Variants of a minibinder against a DUF4154 domain-containing protein

Target, a DUF4154 domain-containing protein from Burkholderiales genera incertae sedis: MSVTLFALPCAAQSPASAAEYQIKAAYLYKFLAYIEWPPQAFEREHAPIAIGVLGSEQLAGELAQAVAGREVNGHDVLVRRLHAGDTAAGLHVLFVGRSDSARIAQIAATVKGQPLLIVSESDDAFALGSAINFLVVDDKVRFDVALRPVEQAGLKVSSRLLAVARKVNTP

Starting binder, 84 residues: NNLTPAEKAAIRKALFARINDFYDPIVNRVMRITRRRMDRVDRDYGAKTAEGKRRRRAVDAPAERIEDGLFLGWMAGLNSLAAI

Co-folded model of the target and the binder:
């Protein structure tokens, strides 16, 4: 029985639960209330928070449902489905799925100076410049936070979000 | 357990909504109460004085503990959907 677990090298990877992307979308929407963008990130006082989704149609679908008809701090929330090569201009959050995780480093370099929160779901994403990374531990969706990418993007993250993260990487 | 994938998805959606309906009003009430107390401190003691800052921290610290507990409870509720 234990032999069938195969002792995978990263966090005990179970088959994705049917709820995984529903939970990740809920977390991603919740995070918005705990991140502060500089005022210059918005064209006007109540301009939308724009979330791009690259490499996960399932997350994009769940997120679109989670944000429908809702606001965060007076901002509507818009979801943009992206493909490789699409611009990240005007986004406040970019989610990068596993299929495109290798692109994170280039994206981070391209958006240098833009206050963009990069969120990922792959083991090496922090080394590539991701600020928040989802993982599944004991069949639970958890997340880790890396403070250096948050600071480099000119963003502030609430201590309330950090208190519930699984791990916080400090500079 | 004869539920179809669509029926399971509908159950998860309903439970997800129920979890949020439980936590959202509580979080909003805690935030409203905390805001009122902060405003009173600012009014009575001044937001930038040493006394005002001390009294603001005394309001904020217990509110933070309550909000963290609610956040963790909400996360646990959502992760219970993985069993469906």
């Amino acid at each position: 029985m234990s032999v069938t677990l195969f002792a995978l090298p990263c966090a005990a990877q179970s088959p994705a639960s049917a709820a995984e992307y529903q939970i990740k979308a809920a977390y991603l929407y919740k995070f918005l209330a705990y991140i502060e963008w500089p005022p210059q990130a918005f064209e006007r006082e109540h301009a939308p928070i724009a979330i791009g989704v690259l490499g996960s149609e399932q997350l994009a679908g769940e997120l679109a449902q989670a944000v429908a008809g809702r606001e965060v701090n007076g901002h509507d929330v818009l979801v943009r489905r992206l493909h490789a090569g699409d611009t990240a201009a005007g986004l406040h959050v970019l989610f990068v799925g596993r299929s495109d995780s290798a692109r994170i480093a280039q994206i981070a370099a391209t958006v240098k100076g833009q206050p963009l929160l990069i969120v990922s779901e792959s083991d090496d994403a922090f080394a590539l410049g991701s600020a928040i990374n989802f993982l599944v531990v004991d069949d639970k969706v958890r997340f880790d936070v890396a403070l250096r990418p948050v600071e480099q993007a000119g963003l502030k993250v609430s201590s309330r979000l950090l208190a519930v993260a699984r791990k916080v990487n400090t500079p | 357990n004869n539920l179809t994938p669509a029926e399971k998805a509908a159950i998860r959606k309903a439970l997800f909504a129920r979890i949020n309906d439980f936590y959202d009003p509580i979080v909003n009430r805690v935030m409203r109460i905390t805001r009122r107390r902060m405003d009173r401190v600012d009014r009575d003691y001044g937001a930038k004085t040493a006394e005002g800052k001390r009294r603001r921290r005394a309001v904020d610290a217990p509110a933070e503990r309550i909000e963290d507990g609610l956040f963790l409870g909400w996360m646990a509720g959502l992760n219970s959907l993985a069993a469906i």

The site was largely helical, with hydrophobic surface from target I23, A26, Y27, Y34, L161 and V164 beside the positively charged target R160. The binder's second helix supplied most contacts, while its first reached target A19, Q22 and A26. All structures and changes in binding described here were predicted, not measured. Each variant was made from, and compared with, the best design so far, called the incumbent.

The first variant was E67Y/F71Y/M75L. Binder E67 had formed a salt bridge with target R160, F71 had sat against target K30, Y34, L161 and V164, and M75 against target Y27 and V164. Predicted affinity was far lower. No reliable bound structure emerged, so lost charge pairing could not be separated from disturbed hydrophobic packing.

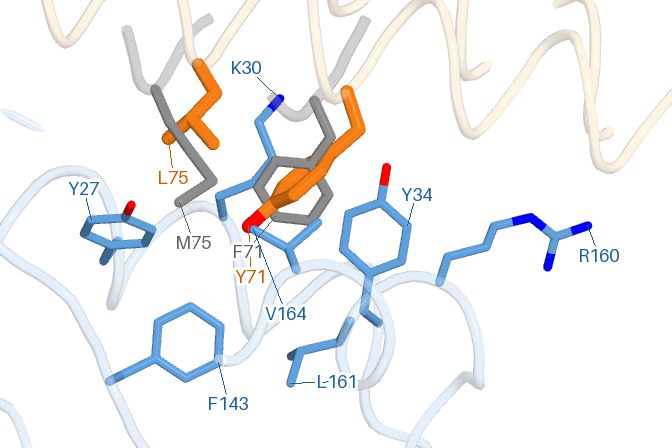
F71Y and M75L near target Y27, Y34 and V164, with old side chains gray, new ones orange and target residues blue. The close-ups each come from a single predicted structure, whose polar contacts are dashed; the text follows the consensus of the predictions, so the two can differ.

L78E replaced a second-helix leucine that had rested on target I23 and Y27. This lowered predicted affinity sharply. The binder could not be placed with confidence, plausibly because burying a carboxylate against hydrophobic side chains is costly.

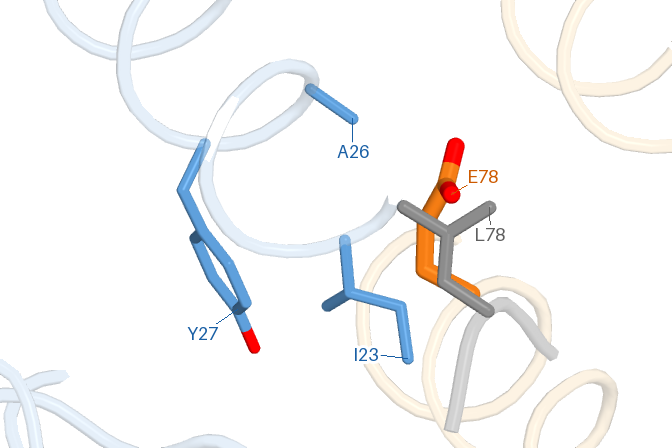
L78E beside target I23, A26 and Y27.

F71Y/M75R/L81F changed binder F71 and M75, both in contact with target V164, and L81, which had grazed target A19 and Q22. Predicted affinity came out far lower. The binding geometry was uncertain. A hydroxyl or a charge in the hydrophobic patch may have been responsible, but no swap was isolated.

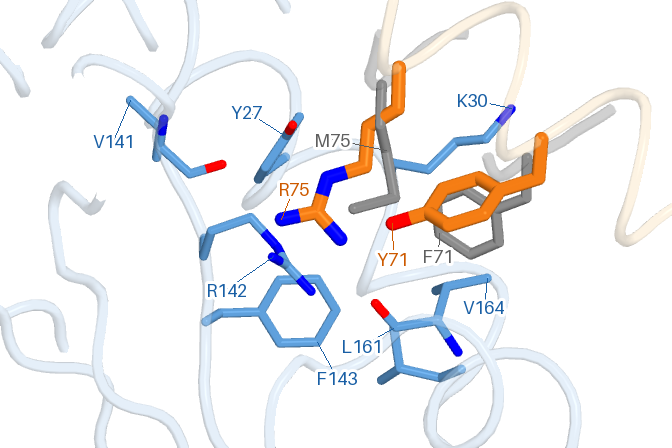
F71Y and M75R, laid onto the incumbent's pose, near target Y27, K30 and V164.

E67L exchanged only the glutamate paired with target R160. The result was a far lower predicted affinity. No dependable pose was found, which suggested that the salt bridge, impossible for leucine, helped anchor the binder.

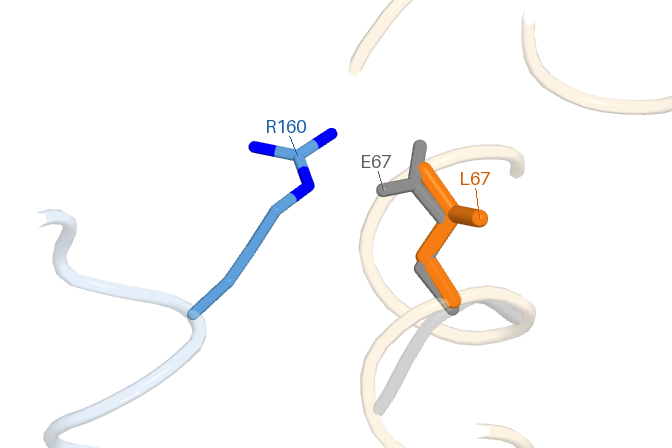
E67L, laid onto the incumbent's pose, beside target R160.

L81T altered the leucine near the end of the second helix that had brushed target A19 and Q22. Predicted affinity was higher, and the variant became the incumbent. T81 only skimmed target I23, but binder R12 and the backbone of A9 gained hydrogen bonds to target Q22, and binder F16 reached target I23. The smaller side chain may have let the first helix settle closer.

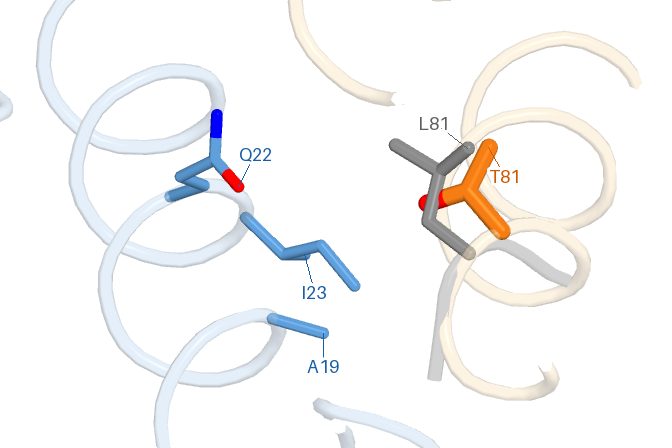
L81T near target A19, Q22 and I23.

E64P replaced a second-helix glutamate that had hydrogen-bonded to target S159 and leaned on target R160. Predicted affinity fell steeply. P64 made no lasting contact, and the binder shifted, gaining first-helix contacts with target Y29, Q65 and R70 while E67 lost target R160. Proline lacks a backbone amide hydrogen and probably distorted the helix.

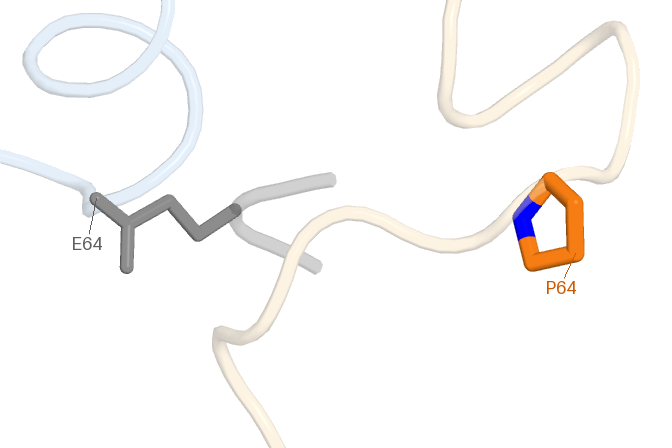
E64P, with the old binder laid onto the new pose and no target residue near enough to draw.

D68K reversed the charge of a second-helix aspartate in marginal contact with target R160, A163 and V164. The swap gave higher predicted affinity and joined L81T in the incumbent. K68 lay against target A163, so its longer aliphatic stem likely supplied packing that aspartate could not.

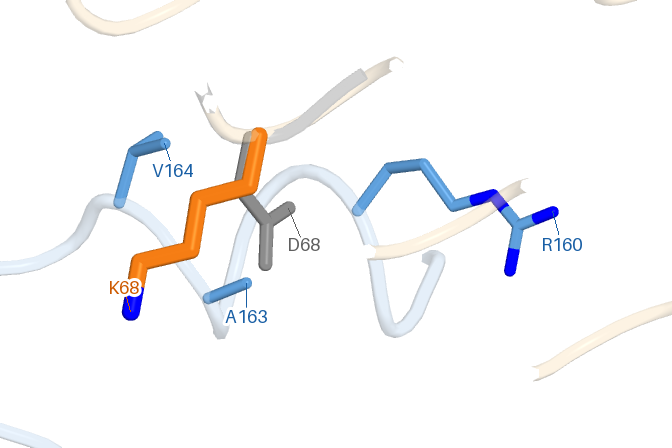
D68K beside target R160, A163 and V164.

P5I/F16V/D24E changed the first helix. Binder P5 had made no stable contact, F16 had covered target Q22, I23 and A26, and D24 had formed salt bridges with target K30 and R70. Predicted affinity was much lower. I5 stayed unengaged, V16 kept only target Q22, and E24 held target R70 while trading K30 for Y29. The hydrogen bonds to target Q22 also disappeared. Losing the phenyl ring was a plausible cause, though untested alone.

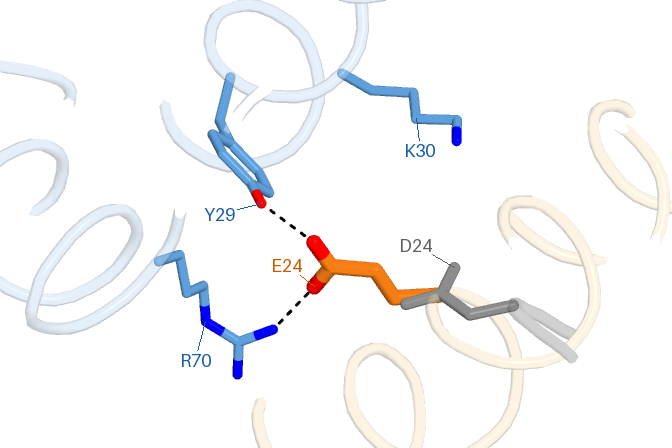
D24E among target Y29, K30 and R70.

E67R put a positive residue in place of the acid paired with target R160. Predicted affinity was lower. R67 still touched that arginine, but binder D60 lost its salt bridge to it, and binder E64 let go of target S159 and R160. Like charges probably loosened this region, although the contacts did not explain why arginine cost less than leucine had.

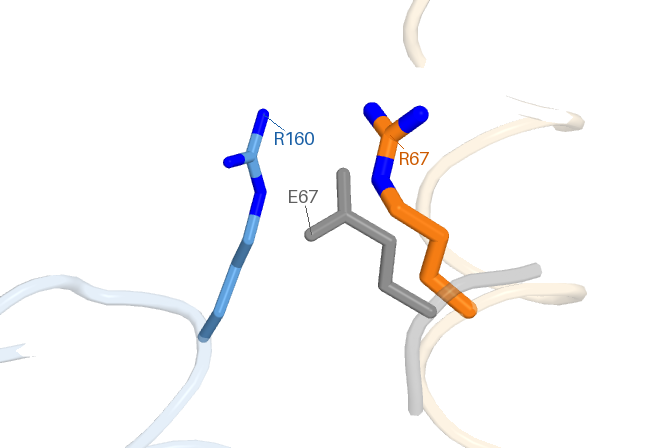
E67R beside target R160.

K13R replaced a first-helix lysine that had scarcely reached target Q22 and Q65. Predicted affinity was essentially unchanged, and the incumbent stayed. R13 formed a salt bridge with target E62 and a hydrogen bond to target Q65. Such polar contacts may only have repaid the cost of displacing water.

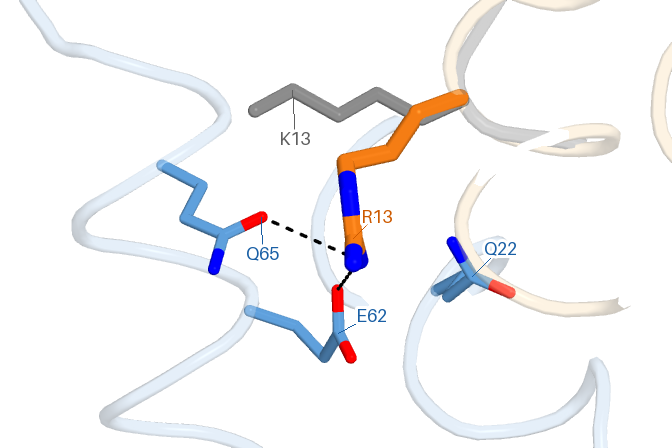
K13R near target Q22, E62 and Q65.

In E67I, a branched hydrophobic residue replaced the salt-bridge partner of target R160. The variant had far lower predicted affinity. I67 still lay against the arginine, while binder E64 no longer did. Packing without a negative charge appeared insufficient here.

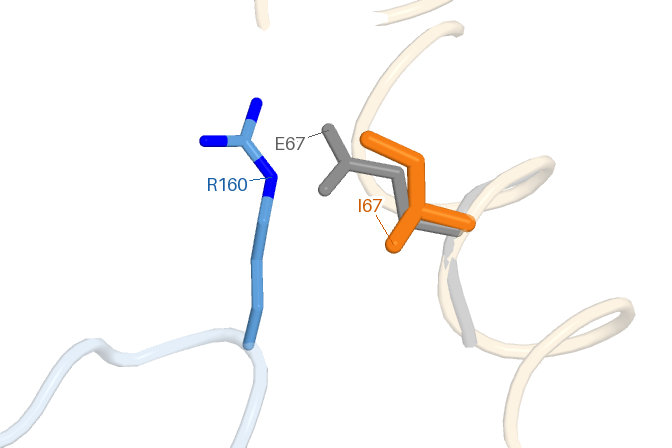
E67I beside target R160.

L78F enlarged the residue lying on target I23 and Y27. Lower predicted affinity followed. F78 met target A26 instead, and packing was lost between binder F16 and target A26 and between binder R12 and target Q22. The ring may have crowded the first helix.

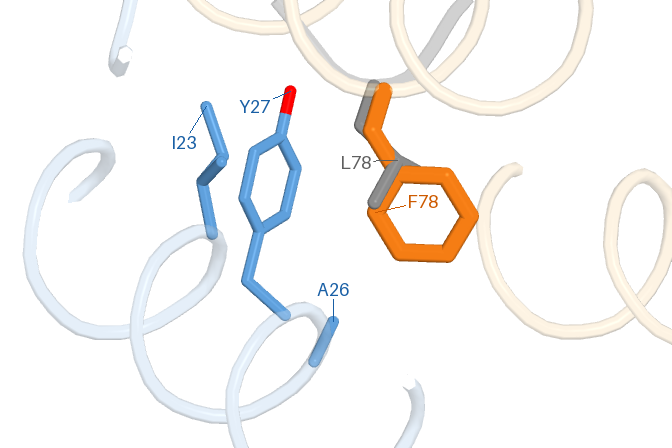
L78F near target I23, A26 and Y27.

K13R/E64H/L78V spanned both helices. Binder K13 had lightly touched target Q22 and Q65, E64 had engaged target S159 and R160, and L78 had covered target I23 and Y27. Predicted affinity was higher, and all three swaps entered the incumbent. R13 paired with target E62, H64 rested on target S159 and R160, and V78 made only faint contact. Binder N20 and D24 gained target Y29 and binder D21 paired with target R70, though D24 lost target K30. Since K13R alone had been neutral, the gain probably needed at least one of the other swaps, perhaps through reseating of the first helix.

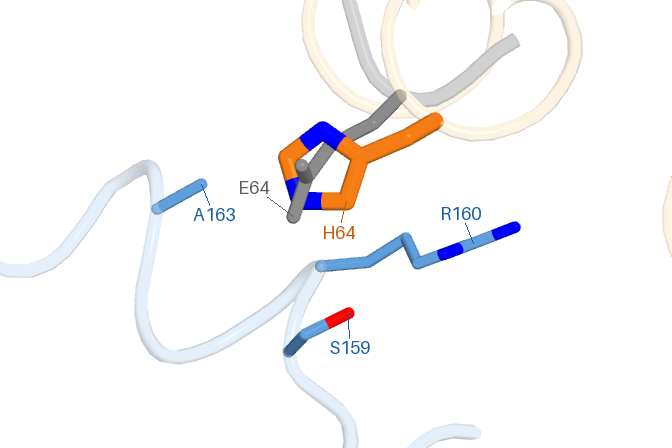
E64H beside target S159, R160 and A163.

E67P substituted proline for the glutamate bridging to target R160. Predicted affinity dropped far below the incumbent's. P67 had no persistent contact and binder H64 lost target R160, while binder V27, T34 and R35 picked up contacts. Both the missing charge and a strained helix could have contributed.

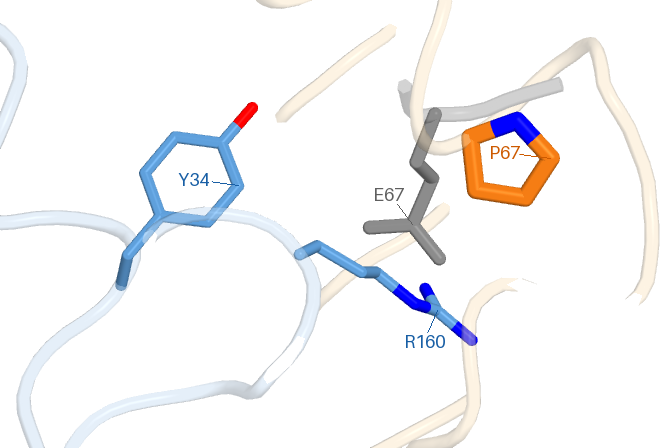
E67P near target Y34 and R160.

E67D shortened the same partner of target R160 by one methylene. Predicted affinity held about level, and the swap was not kept. D67 preserved the salt bridge, and binder H64 gained a hydrogen bond to target S159. Charge seemed to matter more than length.

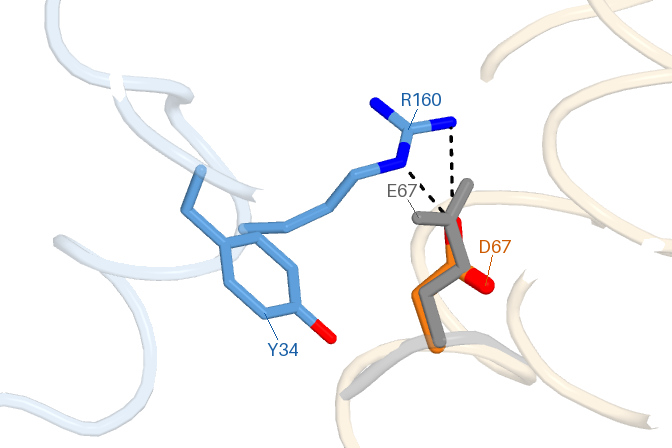
E67D near target Y34 and R160.

F71L replaced the ring seated among target K30, Y34, L161 and V164. There was little change in predicted affinity, so F71 remained. L71 had similar neighbours, with target R160 in place of L161, and binder D24 regained its salt bridge to target K30. An aliphatic side chain apparently served about as well as an aromatic one.

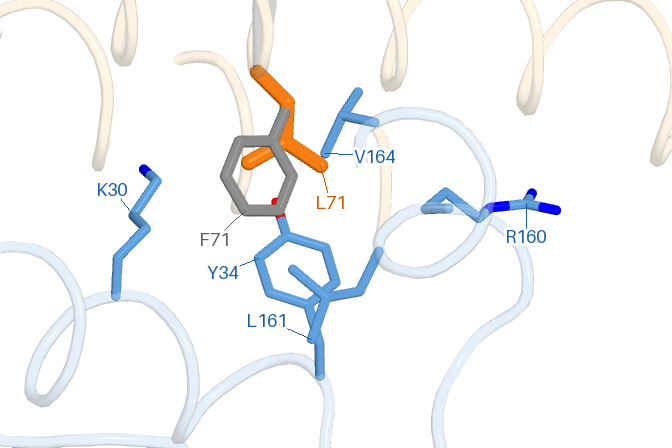
F71L among target K30, Y34, R160, L161 and V164.

N79H changed a second-helix asparagine that had touched target K140 and hydrogen-bonded to target Y27 and the backbone of target V141. Predicted affinity was comparable, leaving the incumbent in place. H79 retained these interactions and added packing on target I23 and V141. Preserving the hydrogen bonds was likely what counted.

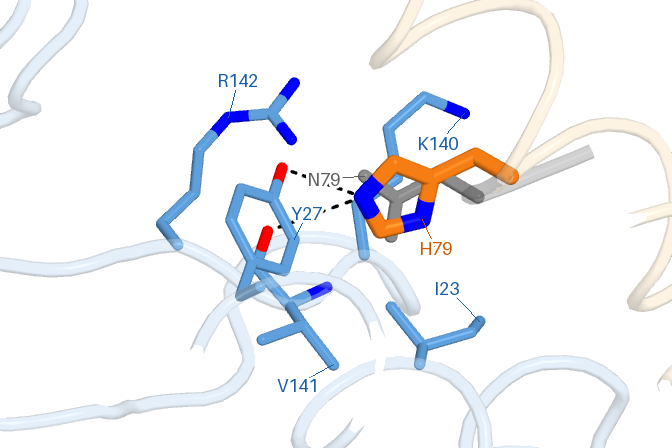
N79H near target I23, Y27, K140 and V141.

A17D placed an acid at a first-helix alanine whose backbone had hydrogen-bonded to target R70. Predicted affinity stayed about the same, and the swap was not carried forward. D17 formed a salt bridge with that arginine, perhaps redundantly, since binder D21 and D24 already paired with it.

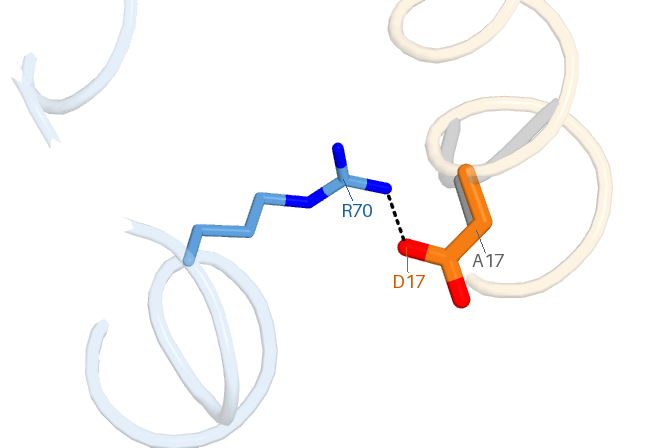
A17D beside target R70.

The best design carried K13R/E64H/D68K/L78V/L81T, with a confidently modelled interface and far higher predicted affinity than the start.

Final binder: NNLTPAEKAAIRRALFARINDFYDPIVNRVMRITRRRMDRVDRDYGAKTAEGKRRRRAVDAPAHRIEKGLFLGWMAGVNSTAAI

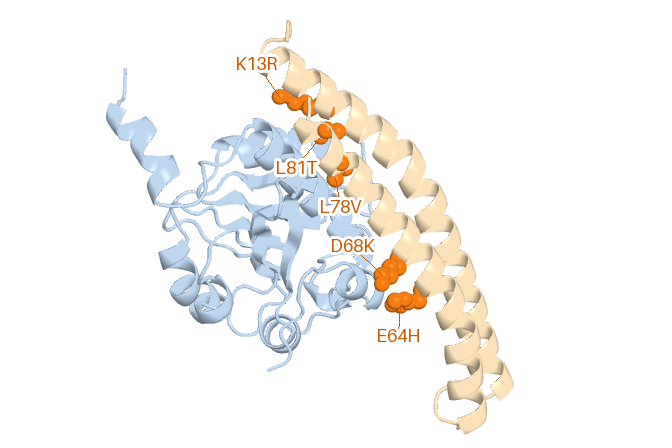
The final complex, with the target pale blue, the binder pale orange and side chains that differ from the start as orange spheres.

Overall, the predictions favored an acid at binder position 67, glutamate or aspartate, facing target R160. Binder F16, F71, L72, W74 and M75 covered the hydrophobic surface, with leucine tolerated at 71, although the others were never varied alone. Position 79 suited a hydrogen-bonding residue, asparagine or histidine, toward target Y27 and V141. Around this core, the predictions favored lysine at 68, threonine at 81 and, as a set, arginine at 13, histidine at 64 and valine at 78. Extra salt bridges from positions 13 or 17 added little by themselves. The changes predicted to be worth avoiding were loss of the negative charge at 67, proline at 64 or 67, and glutamate or a bulky phenyl ring at 78.